# A nanobody against a charged helix and its neighbouring strand

How does a binder cover a surface where acidic and basic side chains alternate with small nonpolar ones? This site on a bacterial thiamine-binding protein domain-containing protein offers such a helix, with a strand alongside. Burying its polar groups means replacing the hydrogen bonds they make with water.

Target sequence: MKVIVDFCLVPIGVGVSVSKYIAECEKILAEAGLKTQLHAYGTNIEGDWEDVFKAIQRCHERVHEMGAPRISSTIRLGTRTDREQTMEDKVRSVQEKLQVT

Starting nanobody: EVQLVESGGGLVQAGGSLRLSCAASGFTGIVLVTDWYRQAPGKQRVVVASIFHDGETDYSNSVKGRFTISRDNAKNTVYLQMNSLKPEDTAVYYCAAAELGPDGYSKFYWGQGTQVTVSS

Predicted complex (target, then binder):
Amino acid sequence: MKVIVDFCLVPIGVGVSVSKYIAECEKILAEAGLKTQLHAYGTNIEGDWEDVFKAIQRCHERVHEMGAPRISSTIRLGTRTDREQTMEDKVRSVQEKLQVT
Amino acid sequence: EVQLVESGGGLVQAGGSLRLSCAASGFTGIVLVTDWYRQAPGKQRVVVASIFHDGETDYSNSVKGRFTISRDNAKNTVYLQMNSLKPEDTAVYYCAAAELGPDGYSKFYWGQGTQVTVSS
């Protein structure tokens, strides 16, 4: 089952600089072959349900290995079965509806 | 197209040193992290050293204190200085990198590898 996820991982107890943890998460997602797009407050992920959530778990494990004692994550996800839709299709559809017909 | 080309591998005696190079070309975005992985015969490929965009580094426990990862941005090259080599360091060493593209999409790339053999 294909899923589109908005994923935000926040390491807690690691001070103010979090860029290395975000870089590792982006690496893990890309290494897993998942389609990901980084944005200001998280990462959009597209892929098979099992592969996406396995990679998210790996992100948690890795960030803990790097010294974060606590992680708070927010996951917003969607699925649909009536037709196939990609992350680009969702953005494009909104852009088209915002234009004068 | 992105290319990662490793060099500097070879045969060395235990206690010796080697310096590996990973020459990179073709990136259009930000290189988030560059890694050295290794794969010993019959083993899984594992990360041994990482250098992040901001210059921070991370090492596996098996190489910490003996290996040093560094970067020369003018040459688009990442190095692995390997000191105090042991027979168990024998492996194919791979350069790998994660790129954040200008469109926000992330991609991961492998080099072809370079053989390091440490004789006792």

All structures and outcomes here are computed predictions, untested by experiment. Numbering runs sequentially along each chain, without an antibody scheme. Each candidate is built from and compared with the reference, the best design so far, initially the starting nanobody. Substitutions are always in the binder.

## The loops along the helix and strand

What does D54N+Y105Q+S106N do? Asp54 grazes target Ser19, Tyr105 lies on the target's Lys35–Gln37 strand and hydrogen-bonds to its Glu88, and Ser106 hydrogen-bonds to target Glu26.

The candidate is a poorer predicted binder. It has no reliable pose, so a disturbed Glu26 bond is only one possible cause.

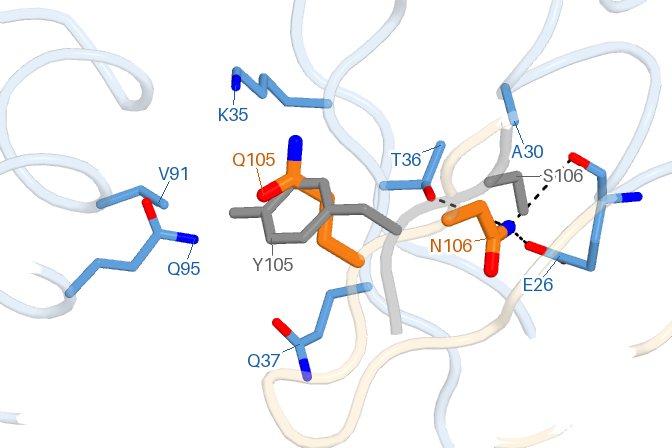
Y105Q+S106N near target Glu26 and Lys35–Gln37, with old side chains gray, new ones orange and target residues blue. Each close-up shows one of several predicted models, with close polar atoms joined by dashes; a bond that most other predictions lack is treated as absent in the text.

Leu32 in CDR1 rests on target Ala23 and Glu26, and Phe52 in CDR2 covers target Lys20, Ala23 and Glu24. How does L32I+F52L fare?

It is a far poorer predicted binder, with no dependable placement. Both positions stay hydrophobic, suggesting that shape matters against this helix.

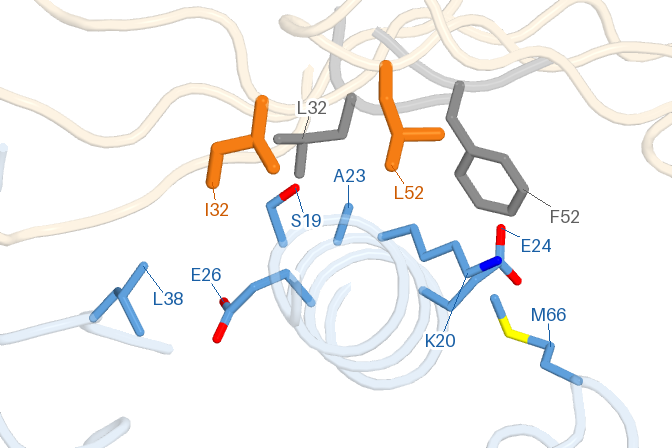
L32I+F52L beside target Lys20, Ala23, Glu24 and Glu26.

In CDR3, Gly104 pairs its backbone with that of target Leu38, Tyr105 covers the strand, and Ser106 bonds to target Glu26. What follows from G104D+Y105H+S106H?

A much poorer predicted binder results, its contacts uncertain. Glycine allows backbone angles that other residues resist, and the pairing may need them.

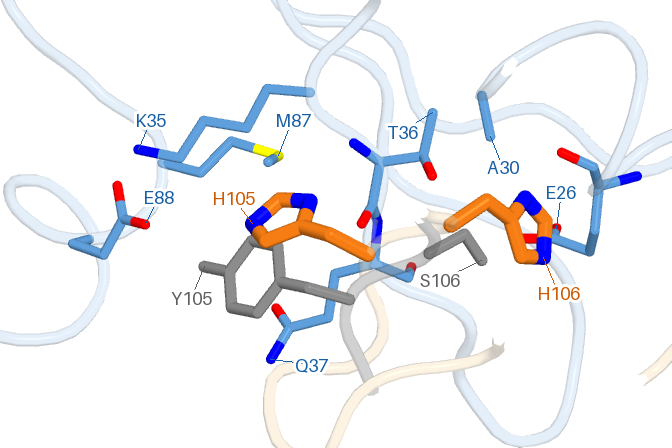
Y105H+S106H overlaid on the reference pose near target Glu26 and Lys35–Gln37.

What about G104N+S106Y, which changes the partners of target Leu38 and Glu26 while retaining binder Tyr105?

This too is a far poorer predicted binder, lacking a credible pose. Losing glycine, crowding the serine's site, or both could unsettle the loop.

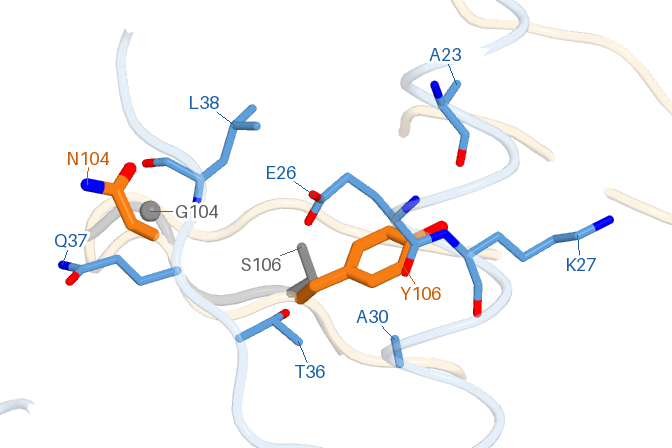
G104N+S106Y overlaid on the reference pose near target Glu26 and Leu38.

Phe108 lies against target Lys27, Ala30 and Glu31. What happens with F52T+S106W+F108R, which also replaces the ring over target Ala23 and the serine bonded to target Glu26?

The candidate is a much poorer predicted binder and cannot be placed reliably. Removing both phenylalanines probably costs helix packing, while tryptophan may not fit.

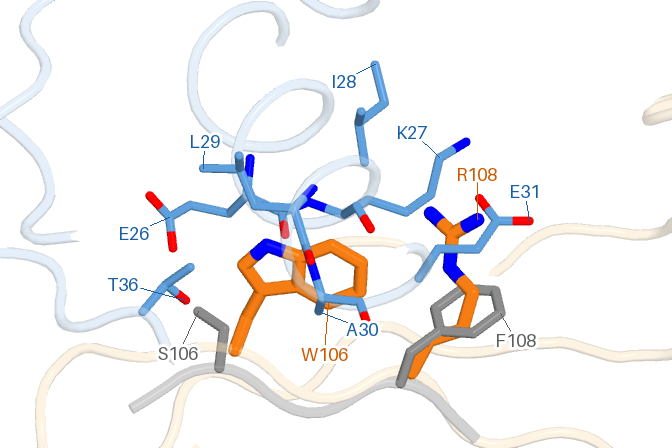
S106W+F108R overlaid on the reference pose near target Glu26, Lys27, Ala30 and Glu31.

Phe52 covers the helix, Asp103 has a backbone hydrogen bond with target Gln37, and Tyr105 reaches target Glu88. How does F52Y+D103P+Y105F compare?

Predicted binding is about the same, and the reference stays. Tyr52 keeps the packing and adds a hydrogen bond to target Glu24, Pro103 preserves the backbone bond, and Phe105 loses target Lys35 and Glu88. Gains and losses may cancel.

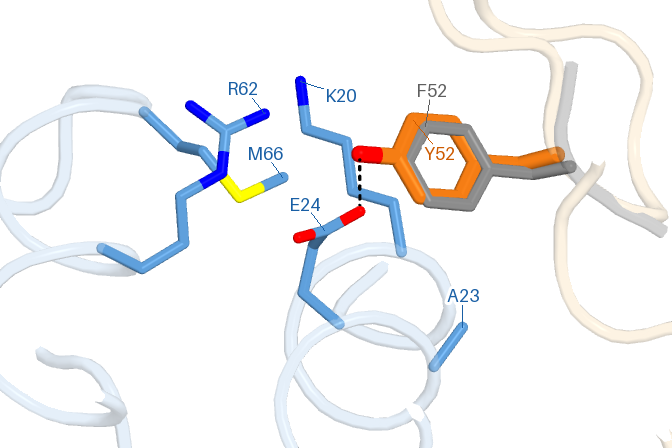
F52Y beside target Lys20, Ala23 and Glu24.

What is the effect of L32H+Y105D+S106D, replacing the leucine on target Ala23 and Glu26, the tyrosine on the strand and the serine bonded to that same glutamate?

It yields a far poorer predicted binder with no settled pose. Repulsion between binder Asp106 and target Glu26 is plausible, as is lost nonpolar packing.

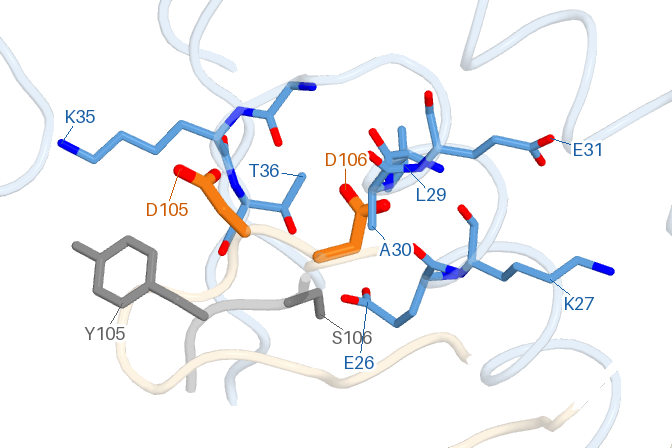
Y105D+S106D overlaid on the reference pose near target Glu26, Lys35 and Thr36.

Asp103 bonds through backbone with target Gln37, and Tyr105 contacts the strand and target Glu88. Where does D103N+Y105F lead?

Predicted binding hardly changes, so neither substitution is kept. The backbone bond and strand packing survive, the Glu88 bond disappears, and binder Asp35 now presses against target Lys27. Neither the charge at 103 nor the hydroxyl at 105 seems essential.

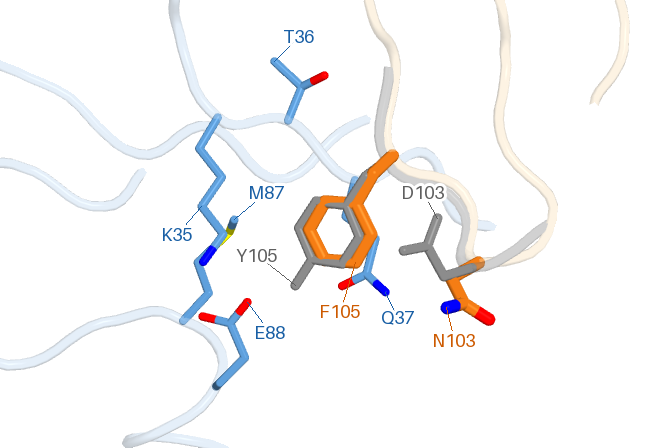
D103N+Y105F beside target Lys35–Gln37 and Glu88.

## Around target Lys27

Val33 and Ala98 both touch target Lys27, while Tyr105 covers the strand. What does V33A+A98V+Y105Q produce?

It gives a comparable predicted binder and is not retained. Val98 still meets Lys27, but Ala33 only skims the helix and Gln105 the strand. Binder Ser106 gains a backbone hydrogen bond with target Thr36 as framework Tyr37 loses its bond to target Glu31, perhaps an even trade.

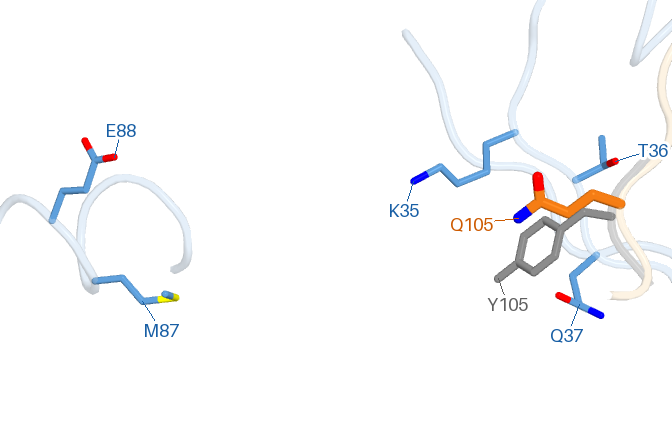
Y105Q beside target Lys35, Thr36 and Gln37.

How does V33W+D103N fare, given Val33's contact with target Lys27 and Asp103's backbone bond with target Gln37?

The result is a far poorer predicted binder, without a trustworthy pose. Since D103N is tolerated in an earlier candidate, tryptophan's bulk is the likelier cause.

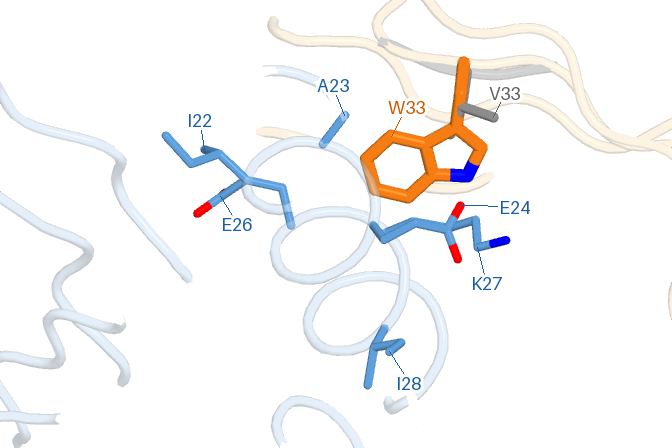
V33W overlaid on the reference pose near target Ala23, Glu24 and Lys27.

Val33 meets target Lys27, Phe52 covers target Lys20, Ala23 and Glu24, and Lys107 brushes target Ala30. What comes of V33R+F52D+K107F?

It is a much poorer predicted binder whose placement is unresolved. Arg33 could repel target Lys27 and Asp52 target Glu24: on a mixed surface, a new charge easily lands beside its own kind.

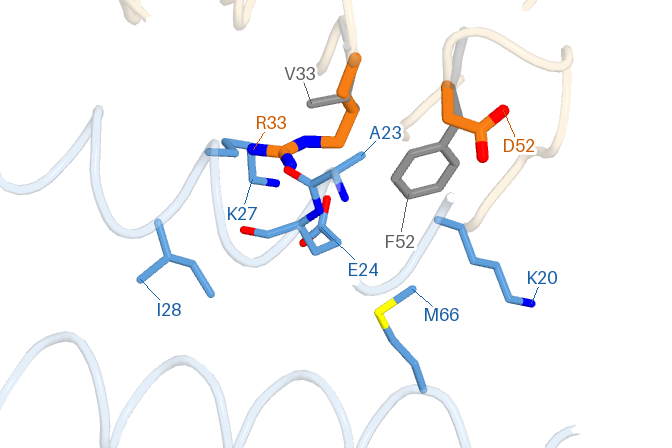
V33R+F52D overlaid on the reference pose near target Lys20, Glu24 and Lys27.

What does D54Y+F108I do, when Asp54 only grazes target Ser19 and Phe108 spans target Lys27, Ala30 and Glu31?

This candidate is a poorer predicted binder, with no reliable contacts to explain why. Isoleucine, branched close to the backbone, may fit awkwardly, or the tyrosine may intrude.

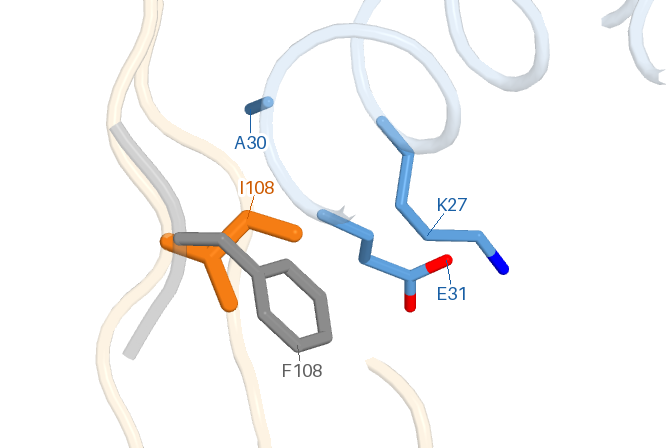
F108I beside target Lys27, Ala30 and Glu31.

Ala98 sits against target Lys27, and Asp103 holds its backbone bond with target Gln37. How does A98Q+D103Y compare?

A far poorer predicted binder emerges, its pose uncertain. Position 103 accepts proline and asparagine, so suspicion falls on the long, polar glutamine, though tyrosine is not cleared.

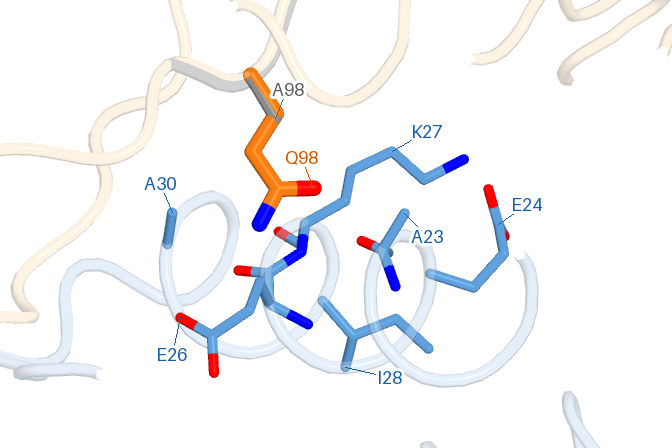
A98Q overlaid on the reference pose near target Glu26, Lys27 and Ala30.

## The helix face and the strand backbone

Phe52 lies over target Lys20, Ala23 and Glu24, and Tyr105 contacts target Lys35–Gln37 and Glu88. What follows from F52Y+Y105Q?

The candidate is a far better predicted binder and becomes the reference. Tyr52 retains the ring's contacts and hydrogen-bonds to target Glu24. Gln105 rests on target Lys35, and Ser106 gains a backbone bond with target Thr36.

A slimmer residue at 105 may let CDR3 settle against the strand while the new hydroxyl satisfies a carboxylate. Yet each substitution, with the same new bond, appears earlier in a candidate that shows no gain. The contacts therefore do not fully explain the jump, and neither substitution earns sole credit.

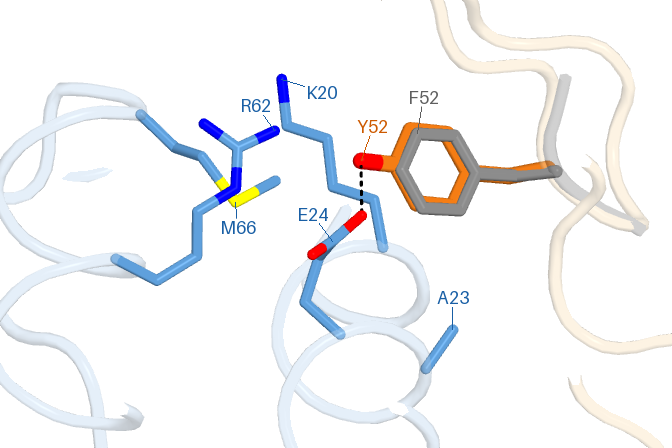
F52Y with target Lys20, Ala23, Glu24 and Arg62.

Val33, Ala98 and Phe108 all touch target Lys27, with Phe108 also reaching target Ala30 and Glu31. What does V33M+A98V+F108L do?

It makes a better predicted binder, and all three substitutions join the reference. Met33 stretches across target Ala23, Glu24 and Lys27, Val98 meets target Glu26 and Lys27, and Leu108 keeps only target Glu31. Binder Tyr37 hydrogen-bonds to target Lys27 and Gln105 to the backbone of target Leu34 and Thr36, while binder Asp58 loses its salt bridge to target Arg62. Modest growth at 33 and 98 may fill space without crowding it.

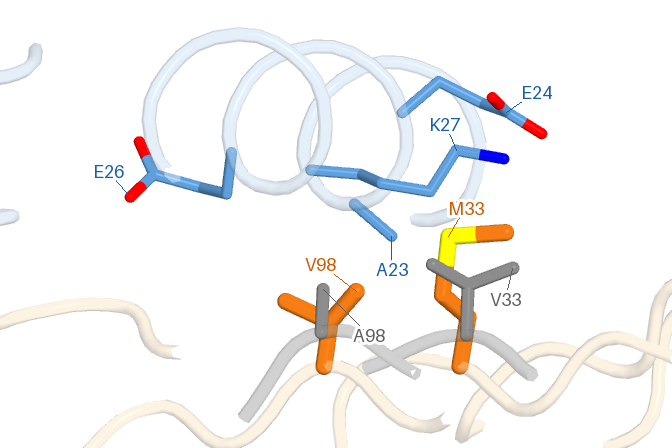
V33M+A98V beside target Ala23, Glu24, Glu26 and Lys27.

## CDR2 and its neighbours near target Lys20

Leu32 touches target Ala23 and Glu26, and Tyr52 covers the helix while bonding to target Glu24. How does L32E+Y52D fare?

It is a far poorer predicted binder, with no convincing pose. Both substitutions put carboxylates near target glutamates, probably exchanging packing for repulsion.

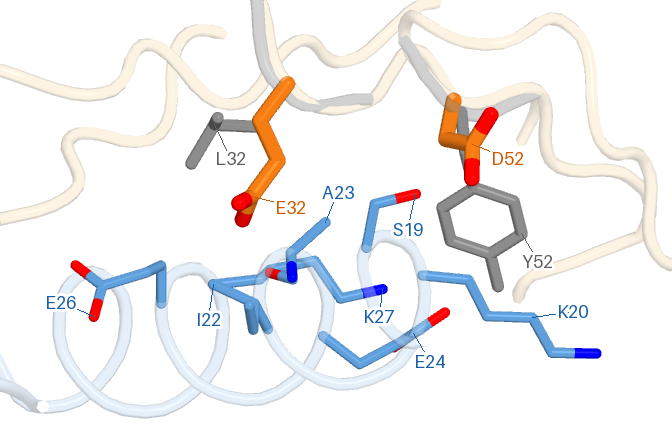
L32E+Y52D overlaid on the reference pose near target Ala23, Glu24 and Glu26.

Binder Asp35 forms a salt bridge with target Lys27, Ser50 skims target Glu24, and Tyr52 covers target Lys20, Ala23 and Glu24. What results from D35E+S50Y+Y52T?

The outcome is a much poorer predicted binder. Glu35 keeps the bridge but sits near the like charge of target Glu24, Tyr50 makes only glancing contacts, and Thr52 holds just target Lys20. Losing the ring at 52 likely contributes, since every candidate lacking it fares badly.

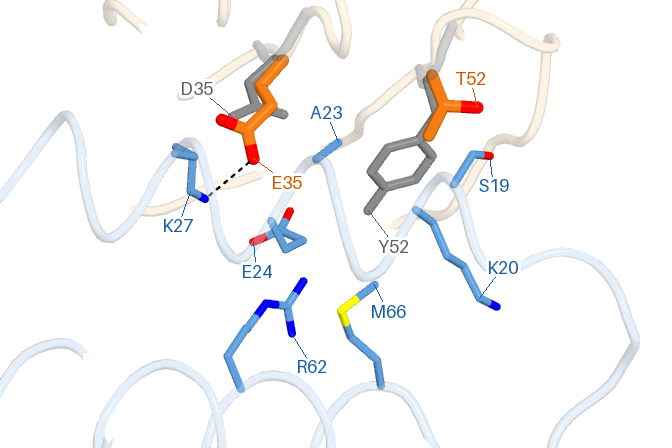
D35E+Y52T beside target Lys20, Glu24 and Lys27.

Glu56 lies against target Lys20 in a salt bridge, and Val98 touches target Glu26 and Lys27. What is the effect of E56Y+V98G?

This candidate is a far poorer predicted binder. Tyr56 touches Lys20 without pairing its charge, and Gly98 has no lasting contact. Met33 loses target Glu24 and Gln105 its backbone bonds, although Asp58 regains target Arg62 and Leu108 reaches target Lys27. The missing Lys20 bridge, a gap at 98, or both may be responsible.

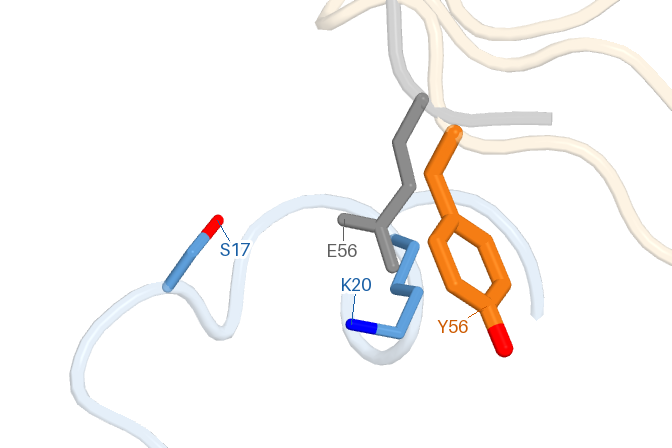
E56Y beside target Ser17 and Lys20.

## The whole interface

The best design carries V33M+F52Y+A98V+Y105Q+F108L. It is a far better predicted binder than the start, with an interface modelled at moderate confidence.

Final sequence: EVQLVESGGGLVQAGGSLRLSCAASGFTGIVLMTDWYRQAPGKQRVVVASIYHDGETDYSNSVKGRFTISRDNAKNTVYLQMNSLKPEDTAVYYCAAVELGPDGQSKLYWGQGTQVTVSS

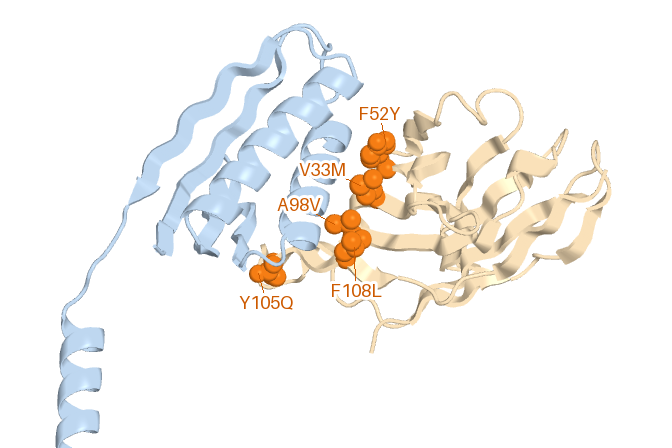
The final complex, with the target pale blue, the binder pale orange and side chains that differ from the start as orange spheres.

Because substitutions always come in groups, preferences at single positions are inferences. On the helix, the predictions favor an aromatic ring at binder position 52, with tyrosine able to bond to target Glu24, and moderately sized nonpolar side chains: Leu32, Met33, Val98 and Leu108. Target charges have partners, with binder Asp35 and Tyr37 at Lys27, Glu56 at Lys20 and the small Ser106 at Glu26.

Along the strand, they favor bonds to the target backbone from Gly104 and Gln105, while position 103 tolerates some variety. They argue against removing the ring at 52, replacing Gly104 or Ser106, putting very large side chains at 33, using glutamine or glycine at 98, and adding acids beside target Glu24 and Glu26.